# Mutational analysis of a nanobody against a tetratricopeptide repeat protein

The target is a tetratricopeptide repeat protein from an unclassified *Pseudomonas*, possibly a single domain of it.

Target sequence: MVCPHFSTAQNVWVYNDLGFYLAEGGRDELALKFYRGVEAVGKRTVLMLNIADSLWRLDRRDEAQRYYSQYRDAMSADGKAQKIPRRVVERSAIQGMKN

Starting nanobody, the first running best: QVQLQESGGGLVQAGGSLRLSCAASGSDVSLRPMGWYRQAPGKEREFVATINVFGFTRYADSVKGRFTISRDNAKNTVYLQMNSLKPEDTAVYYCAVPELLGPRDSEDVDYWGQGTQVTVSS

A model of the two together, with the target as the first chain:
Amino acid sequence: MVCPHFSTAQNVWVYNDLGFYLAEGGRDELALKFYRGVEAVGKRTVLMLNIADSLWRLDRRDEAQRYYSQYRDAMSADGKAQKIPRRVVERSAIQGMKN
Amino acid sequence: QVQLQESGGGLVQAGGSLRLSCAASGSDVSLRPMGWYRQAPGKEREFVATINVFGFTRYADSVKGRFTISRDNAKNTVYLQMNSLKPEDTAVYYCAVPELLGPRDSEDVDYWGQGTQVTVSS
């Protein structure tokens, strides 16, 4: 069995790919376990979007919003704001009212 | 460090087929996703297809059903079989190694090939 906590710099692609494949098949909770293993190795821009999309589909919207914001911020910092998908803009702006 | 060399481009009539190859050399590309992008004159480079080490594939909507990506992990080579070609497919085709697989509108590419020209005449 492949355990997500064994992710390393040499195998992040394998674990992200497994997570992404599982998410495409509707298995978002299992996908997140693999993504979390990749996240533990280091922050990655595409990974933030993958995590956010899975959390969104699981209706974990507060958590998803935080990952969408991280993706948006990373893309903006890299000068790629025009390439941010519409769903990221919309879902990173969804926040509970604090007033 | 990864180097990518494309081949197989050329001139073909509409309705025809071409098969592109991309040989990868350097560090451990066999565990990495690989893909194809294209750039028509005056347009931005656009996603065409990716394939990962497990054979999971994704395609741009404009090529689904006509193009097939495959890979030979032993040769570190990825292929793009292009069938039912249209003049709109005319572009420079680039082999690519994305950082990670993700939605096609968010992939960031670590390594690009030099490109191979595909011209589809009507």

Every structure and every verdict on binding below is computed from a model of the interface; none is measured. Residues are numbered sequentially along each chain.

## CDR3 and the neighbouring CDR1

The first mutant combines three CDR3 mutations in the binder: Glu99→Leu, Leu101→Phe and Pro103→Phe. The predicted consequence for complex formation is a large loss. In the starting design, Glu99 forms a salt bridge with the target's Arg44, and its backbone hydrogen-bonds to Trp13. Leu101 packs against Asp17 and Phe20, with backbone hydrogen bonds to Asn16 and Asn50, and Pro103 rests on Leu49. The variant cannot be placed reliably, so its new contacts are unknown. Leucine cannot replace glutamate's charge opposite Arg44, which may contribute, but the three mutations are not separated. The starting design is kept.

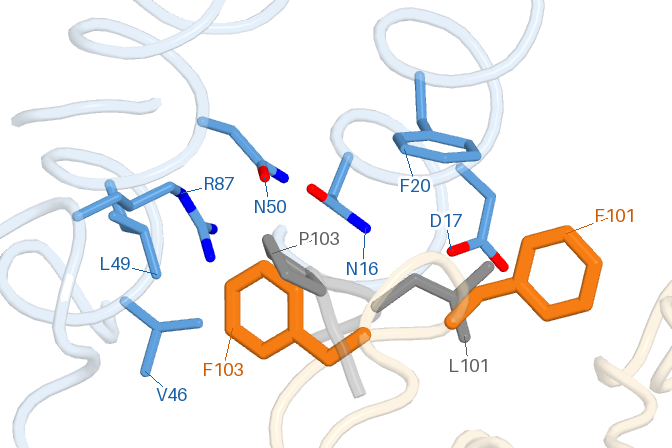
Close-up of Leu101→Phe and Pro103→Phe, with the old side chains in gray, the new ones in orange and target residues including Asn16, Phe20, Leu49 and Asn50 in blue. Dashes in these pictures mark polar contacts in a single prediction; the text follows the consensus of the predictions, so the two can differ.

The next mutant carries Ser106→Asn alone, also in CDR3. Set against the running best, its predicted binding to the target is inferior. Ser106 makes only light contact with the target's Val46, Leu49 and Tyr71, and Asn106 has no lasting contact at all. Nearby, the binder's Asp105 gives up its packing on Pro85 and its salt bridge with Arg87. The larger side chain may disturb this stretch of the loop. The mutation is not carried forward.

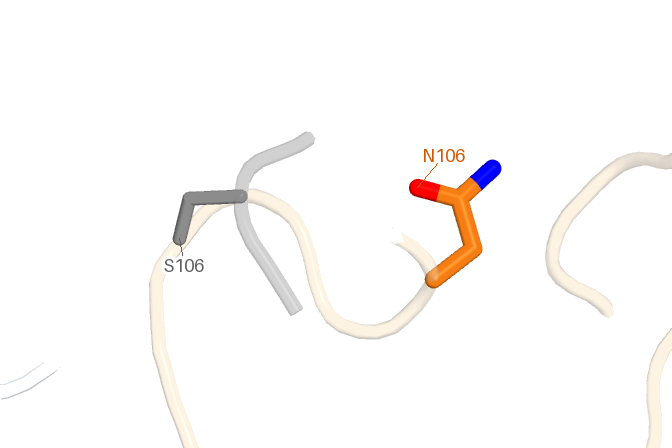
Close-up of Ser106→Asn, with the old binder laid onto the new pose and no target residue near enough to be drawn.

In CDR1, the mutation is Arg32→Lys, and it is this variant whose binding is assessed here: it is predicted to be weaker than that of the running best. Both side chains pack on the target's Trp13, so the listed contacts do not explain the loss. Arginine's broad, flat charged group may suit an aromatic ring better than lysine's compact one. Arg32 stays.

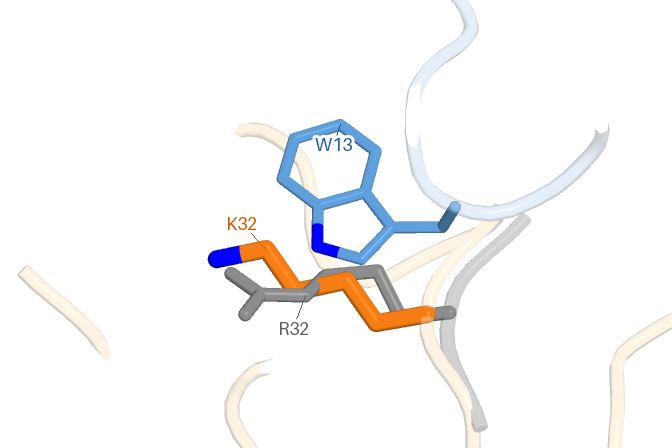
Close-up of Arg32→Lys beside the target's Trp13.

## CDR2 and the middle of CDR3

The following mutant joins two CDR2 mutations, Asn52→Tyr and Phe54→Ile, to Leu101→Gln in CDR3. Against the running best, it likely ties on binding. Asn52 packs on and hydrogen-bonds to the target's Asp17; Tyr52 keeps the packing, extends it to Phe20 and Tyr21, and hydrogen-bonds to Glu24 instead. Ile54 still packs on Leu18 but leaves Val14. Gln101 keeps the backbone bonds to Asn16 and Asn50 and the packing on Phe20, but not that on Asp17. The binder's Val53 gains packing on Trp13 and Val14 and a backbone hydrogen bond to Asp17. These gains and losses may cancel. The starting design remains the reference.

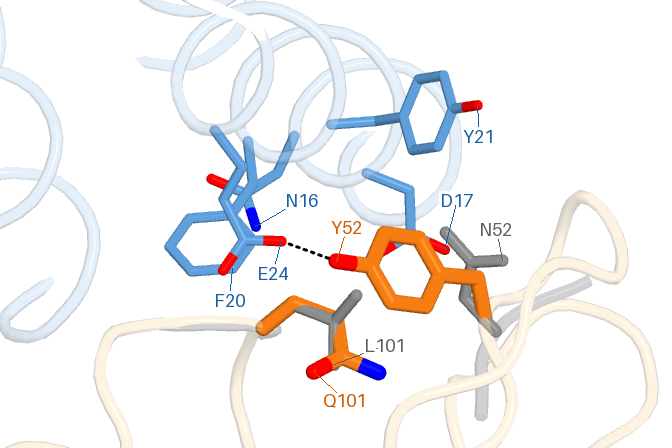
Close-up of Leu101→Gln and Asn52→Tyr, with the target's Asn16, Asp17, Phe20, Tyr21 and Glu24.

Pro33→Leu in CDR1 is next combined with Leu101→Asp and Ser106→Asp in CDR3. With these mutations the binder is predicted to bind the target far less readily. Pro33 packs on the target's Trp13 in the running best, Leu101 on Asp17 and Phe20, and Ser106 only grazes its neighbours. No trustworthy placement emerges for the variant. Asp101 would put a negative charge where leucine packs beside the target's own Asp17, a plausible source of trouble, though its two companions may matter as much. None of the three is retained.

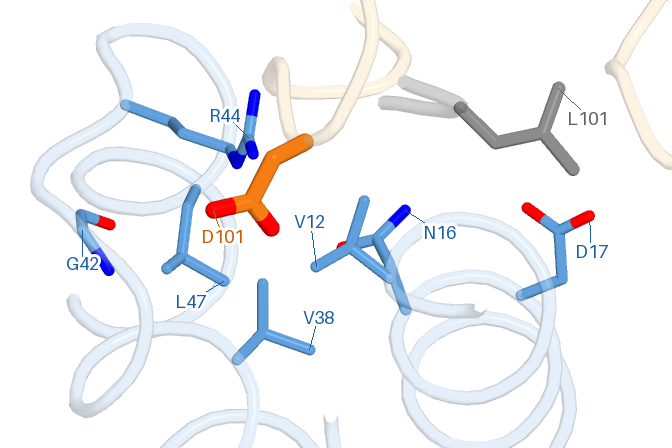
Close-up of Leu101→Asp, with the variant laid onto the earlier design's pose near the target's Asn16, Asp17, Arg44 and Leu47.

Three CDR2 mutations make up the next mutant: Asn52→Ser, Phe56→Ile and Arg58→Gly. Their predicted consequence for complex formation is a gain. Ser52 still packs on the target's Asp17 but loses the hydrogen bond, and Ile56 keeps Phe56's place on Tyr21. Gly58 has no lasting contact, whereas Arg58 packs on Phe20 and forms a salt bridge with Glu24. In return, the binder's Val53 packs on Val14 and Asp17 and adds a backbone hydrogen bond to Asp17. Smaller side chains may let this loop settle closer, although no single mutation can be credited. All three are carried forward in a new running best.

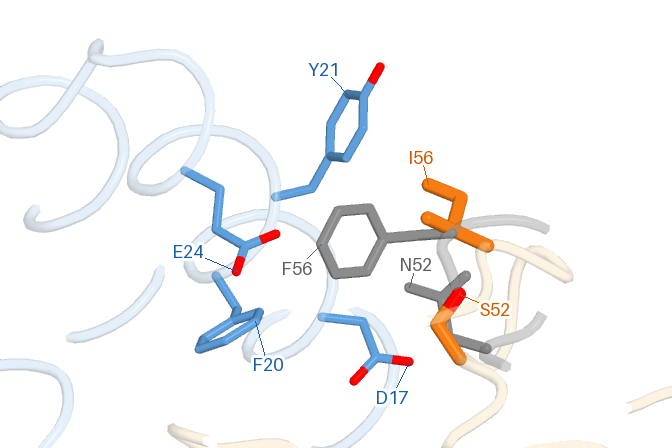
Close-up of Asn52→Ser and Phe56→Ile, with the target's Asp17, Phe20, Tyr21 and Glu24.

## The outer stretch of CDR3

On this background, Glu99→Asp, Ser106→Asn and Glu107→Asp are introduced together. Set against the running best, the variant is predicted to be the inferior binder. Glu99 now packs on the target's Arg44, and its side chain hydrogen-bonds to the backbone of Thr45 and Val46. Asp99 forms a salt bridge with Arg44 but loses those two bonds; the backbone bond to Trp13 persists in both. Asn106 gains a hydrogen bond to Tyr71, while Asp107 loses Glu107's packing and salt bridge with Lys83. Aspartate's shorter side chain may reach too little of the target at 99, 107 or both. The running best is unchanged.

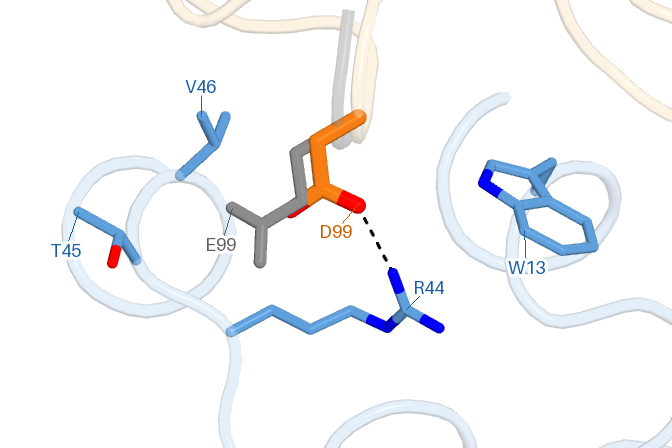
Close-up of Glu99→Asp, with the target's Trp13, Arg44, Thr45 and Val46.

Asp28→Phe in CDR1 is then paired with Ser106→Gly and Asp108→Pro in CDR3. It is this triple variant whose binding is assessed, and the prediction is that it is stronger than that of the running best. Asp28 has no lasting contact, whereas Phe28 packs on the target's Trp13, an aromatic match that may help. Gly106 still lightly touches Leu49 and Tyr71. Pro108 keeps the packing on Thr45 but gives up Val46 and a salt bridge with Lys80. Elsewhere in the binder, Glu99 gains packing on Thr45, Pro103 on Phe20, and Glu107 a backbone hydrogen bond to Tyr71; Val53 loses its packing on Val14 and Asp17. The gain belongs to the set, and all three mutations are carried forward.

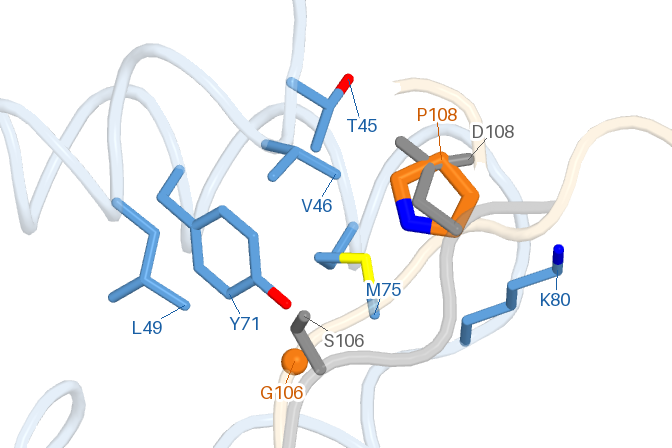
Close-up of Asp108→Pro and Ser106→Gly, with the target's Thr45, Val46, Leu49, Tyr71, Met75 and Lys80.

Leu101→Phe returns, this time alone. Against the running best, it likely wins on binding. Phe101 keeps the backbone hydrogen bonds to the target's Asn16 and Asn50 and the packing on Phe20, though not that on Asp17. The binder's Ile56 now also packs on Phe20, and the Arg104 side chain packs on Leu49 and hydrogen-bonds to the backbone of Val46. Glu99 pays for this, losing its backbone bond to Trp13 and its contacts with Thr45. An aromatic ring may simply suit Phe20 better than leucine does. The earlier failure of this mutation came with two others and on a different background. Phe101 joins the running best.

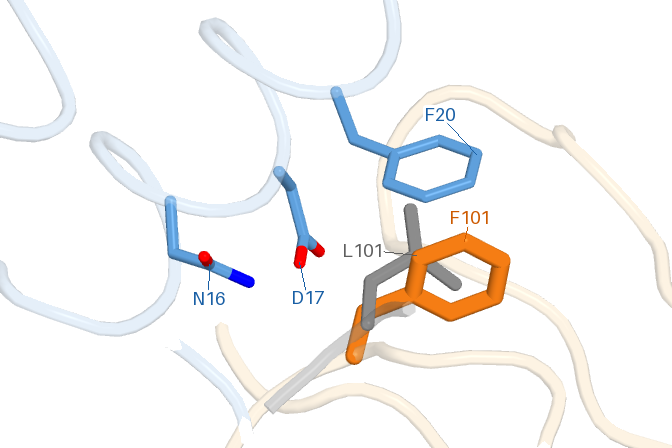
Close-up of Leu101→Phe, with the target's Asn16, Asp17 and Phe20.

## The three loops in combination

The next mutant brings Ser52→His in CDR2 together with Phe101→Val and Gly106→Glu in CDR3. With them, the binder is predicted to bind the target far less readily. His52 swaps packing on the target's Asp17 for a hydrogen bond to Tyr21. Val101 keeps both backbone bonds and packs on Asp17 and Phe20, and Glu106 only skims Lys83. Pro103 gains Leu49 and Pro108 gains Val46, but Val53 loses its backbone bond to Asp17, Ile56 its packing on Phe20, and Arg104 its bond to the Val46 backbone. Valine offers Phe20 less surface than phenylalanine, one possible factor among three. The running best stands.

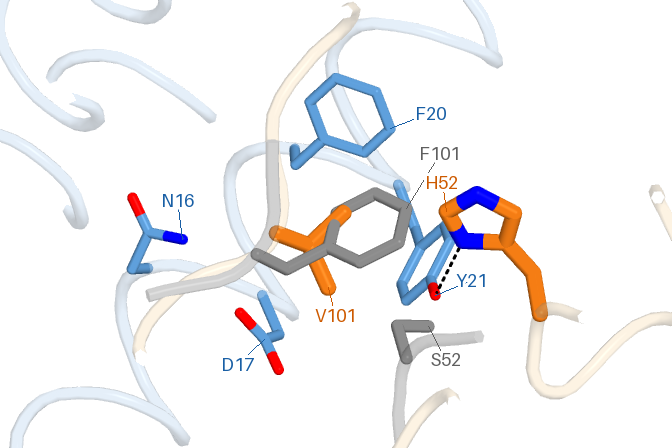
Close-up of Phe101→Val and Ser52→His, with the target's Asn16, Asp17, Phe20 and Tyr21.

Pro33→Trp, Leu100→Phe and Gly106→Val follow as a set. The predicted consequence for complex formation is a large loss. In the running best, Leu100 packs on the target's Val12, Trp13, Asn16, Arg44 and Val46, while Pro33 and Gly106 make only light contact. The model gives no dependable position for the variant. All three replacements are larger, so crowding is a reasonable suspicion, but which one matters is unresolved. None is adopted.

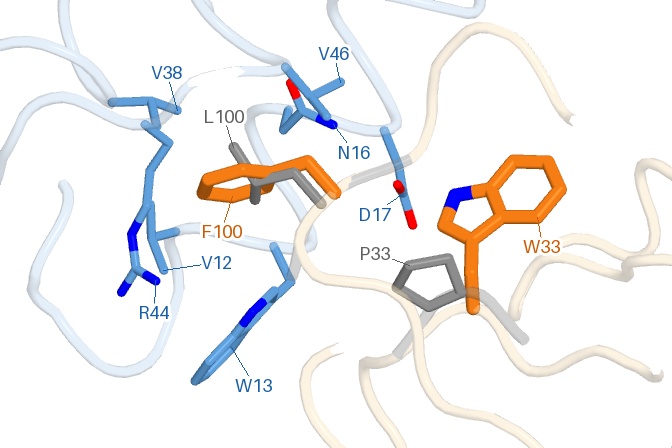
Close-up of Leu100→Phe and Pro33→Trp, with target residues including Val12, Trp13, Asn16, Arg44 and Val46.

Phe28→Asp restores the starting residue in CDR1, alongside Arg32→His and Gly106→Tyr. Set against the running best, the variant's predicted binding is far inferior. Asp28 loses the packing on the target's Trp13, though His32 retains its own. Tyr106 packs on Met75, Lys80 and Lys83, which glycine only brushes. Pro33 gains packing on Trp13, and Ser52 and the Phe54 backbone gain hydrogen bonds to Asp17. Leu31 leaves Val14, however, and Arg104 loses both Leu49 and the Val46 backbone. Losing an aromatic partner for Trp13 may contribute. The running best is retained.

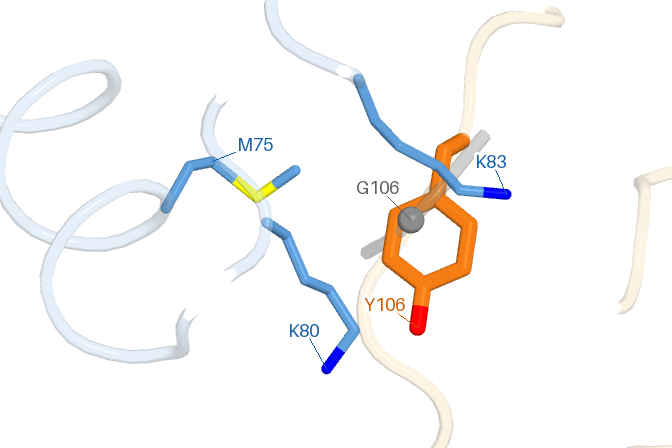
Close-up of Gly106→Tyr, with the target's Met75, Lys80 and Lys83.

Arg32→Phe, Ile56→Ser and Glu99→Met touch one residue in each loop. It is this variant whose binding is now assessed, and it is predicted to be much weaker than that of the running best. There, Arg32 packs on the target's Trp13, Ile56 on Phe20 and Tyr21, and Glu99 on Arg44. The replacements' contacts cannot be read with any confidence. Serine is small and polar, probably a poor partner for two aromatic rings, but its share of the loss is unknown. The mutations are dropped.

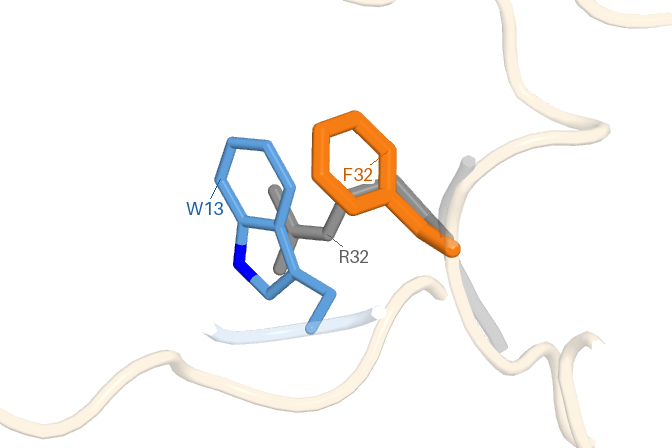
Close-up of Arg32→Phe, with the variant laid onto the earlier design's pose beside the target's Trp13.

A related mutant holds Arg32→Val, Phe54→Tyr and Glu99→Ser. Against the running best, it likely loses on binding by a wide margin. Phe54 packs on the target's Val14, Asp17 and Leu18 in the running best; what Tyr54 does is unclear, because the variant's pose is unreliable. Two charged side chains disappear, and the uncharged Ser99 can no longer complement Arg44, which may matter. The running best does not change.

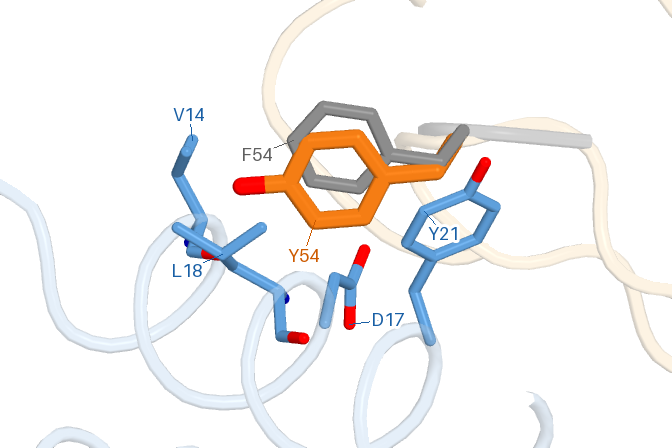
Close-up of Phe54→Tyr, with the variant laid onto the earlier design's pose near the target's Val14, Asp17, Leu18 and Tyr21.

Leu31→Tyr and Pro33→Ala in CDR1 are next joined to Phe101→Trp in CDR3. The binder carrying them is predicted to bind the target far less readily. Tyr31 still packs on the target's Val14, and Ala33 keeps a light touch on Asp17 but not on Trp13. Trp101 packs on Phe20 and keeps the backbone bond to Asn16, yet loses the one to Asn50. The bulk of tryptophan may prevent the backbone from settling as before. Phe101 and its neighbours are kept.

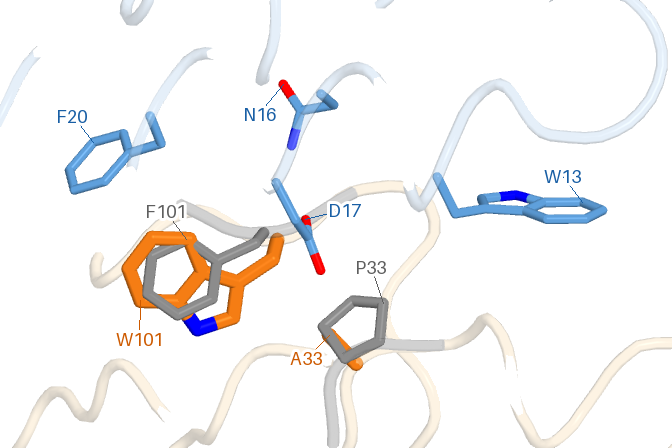
Close-up of Phe101→Trp and Pro33→Ala, with the target's Trp13, Asn16, Asp17 and Phe20.

## CDR3 from its centre to its outer edge

Asp105→Phe is tested alone. Its predicted consequence for complex formation is a large loss. Asp105 packs on the target's Lys83 and forms a salt bridge with it; Phe105 only lightly meets Val46, Tyr71, Lys83 and Pro85. Glu99 regains its backbone bond to Trp13, but Arg104 loses its hydrogen bonds to Asn50 and the Val46 backbone, and Glu107 its bond to Tyr71. Phenylalanine has no charge to offer Lys83, the likeliest reason. Asp105 remains.

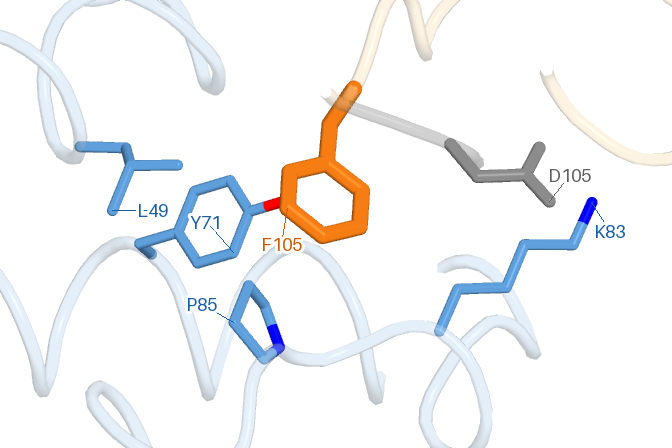
Close-up of Asp105→Phe, with the target's Leu49, Tyr71, Lys83 and Pro85.

The next mutant combines Val53→Ala in CDR2 with Leu100→Ala and Gly106→Asp in CDR3. Set against the running best, its predicted binding is far inferior. Val53 contributes a backbone hydrogen bond to the target's Asp17, and Leu100 packs on five residues from Val12 to Val46. The variant's own contacts are too uncertain to describe. Alanine removes most of leucine's greasy surface, which may weaken this packing. The running best is unaltered.

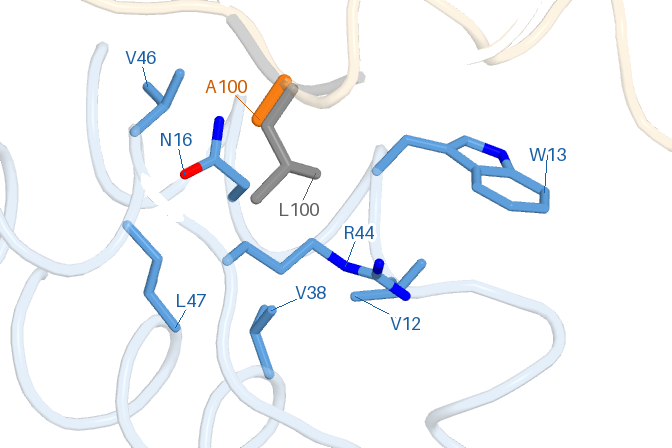
Close-up of Leu100→Ala, with target residues including Val12, Trp13, Asn16, Arg44 and Val46.

Ser52→Pro, Gly102→Phe and Glu107→Asp are then made together. The binding of this variant is predicted to be much weaker than that of the running best. Ser52 packs on the target's Asp17, Gly102 lightly touches Val46 and Asn50, and Glu107 packs on Val46, Tyr71 and Met75 while hydrogen-bonding to Tyr71. Again the model settles on no clear arrangement. A large ring in place of glycine may not fit so near the target, but the mutations are not separated. All three are set aside.

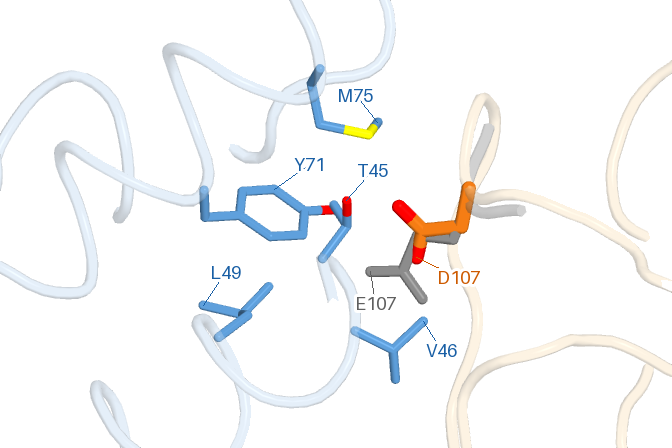
Close-up of Glu107→Asp, with the variant laid onto the earlier design's pose near the target's Thr45, Val46, Leu49, Tyr71 and Met75.

Gly102→Tyr is examined by itself. Against the running best, it likely loses on binding, and heavily. Tyr102 packs on the target's Val46 and Leu49 and hydrogen-bonds to Arg87, and Glu99 gains a salt bridge with Arg44. Arg104, however, loses its packing on Leu49 and its hydrogen bonds to Asn50 and the Val46 backbone. The bulky ring may displace Arg104, at a cost the new contacts do not repay. Gly102 is kept.

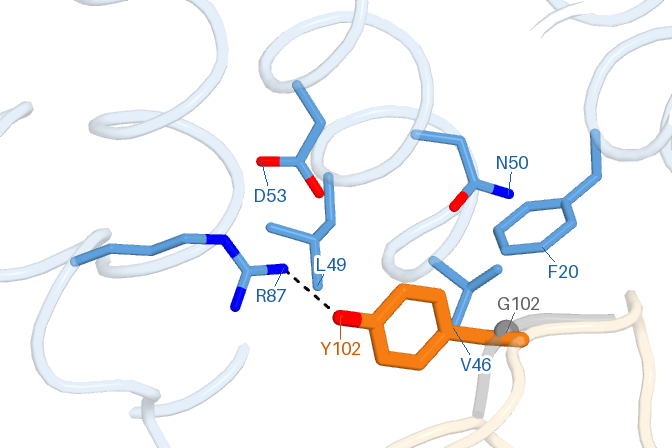
Close-up of Gly102→Tyr, with target residues including Val46, Leu49, Asn50 and Arg87.

The overall best is therefore the mutant that added Leu101→Phe. It also carries Asp28→Phe, Asn52→Ser, Phe56→Ile, Arg58→Gly, Ser106→Gly and Asp108→Pro, and is predicted to bind far better than the starting design.

Final design: QVQLQESGGGLVQAGGSLRLSCAASGSFVSLRPMGWYRQAPGKEREFVATISVFGITGYADSVKGRFTISRDNAKNTVYLQMNSLKPEDTAVYYCAVPELFGPRDGEPVDYWGQGTQVTVSS

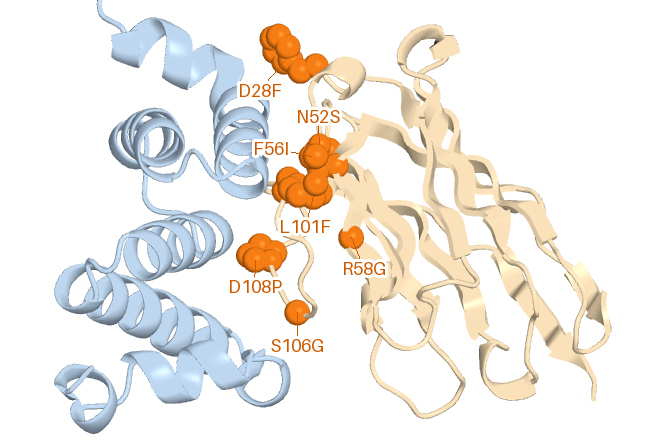
The whole final complex, with the target in pale blue, the binder in pale orange and the side chains that differ from the start as orange spheres.

## What this target wants from a binder

The predictions favor a binder that meets the target's Trp13, Asp17 and Phe20 with CDR1, CDR2 and the middle of CDR3, and its basic residues with acidic side chains further along CDR3.

Position 101 is the best-resolved hydrophobic site. Phenylalanine against Phe20 is favored over leucine on the improved background, while aspartate, valine and tryptophan appear only in losing combinations. Leu100 fills a broad, mostly hydrophobic patch, and neither a larger nor a smaller replacement does well, though never tested alone. In CDR1, arginine is favored over lysine at 32, and phenylalanine at 28 gives Trp13 an aromatic partner, with less certainty because its mutations came in groups. In CDR2, small Ser52 and Gly58 with hydrophobic Ile56 succeed as a set.

Charge matters at the edge. Asp105 opposite Lys83 should stay acidic. Glutamate looks preferable at 99, near Arg44, and at 107, near Tyr71, but every replacement there came with others.

What to avoid is bulk near the glycines. Tyrosine at 102 is strongly disfavored on its own, even though it makes new contacts. At 106, asparagine is disfavored in place of the original serine, and every larger residue tried in place of glycine belongs to a losing set. A new contact is thus worth little if it costs the binder those it already has, such as those of Arg104.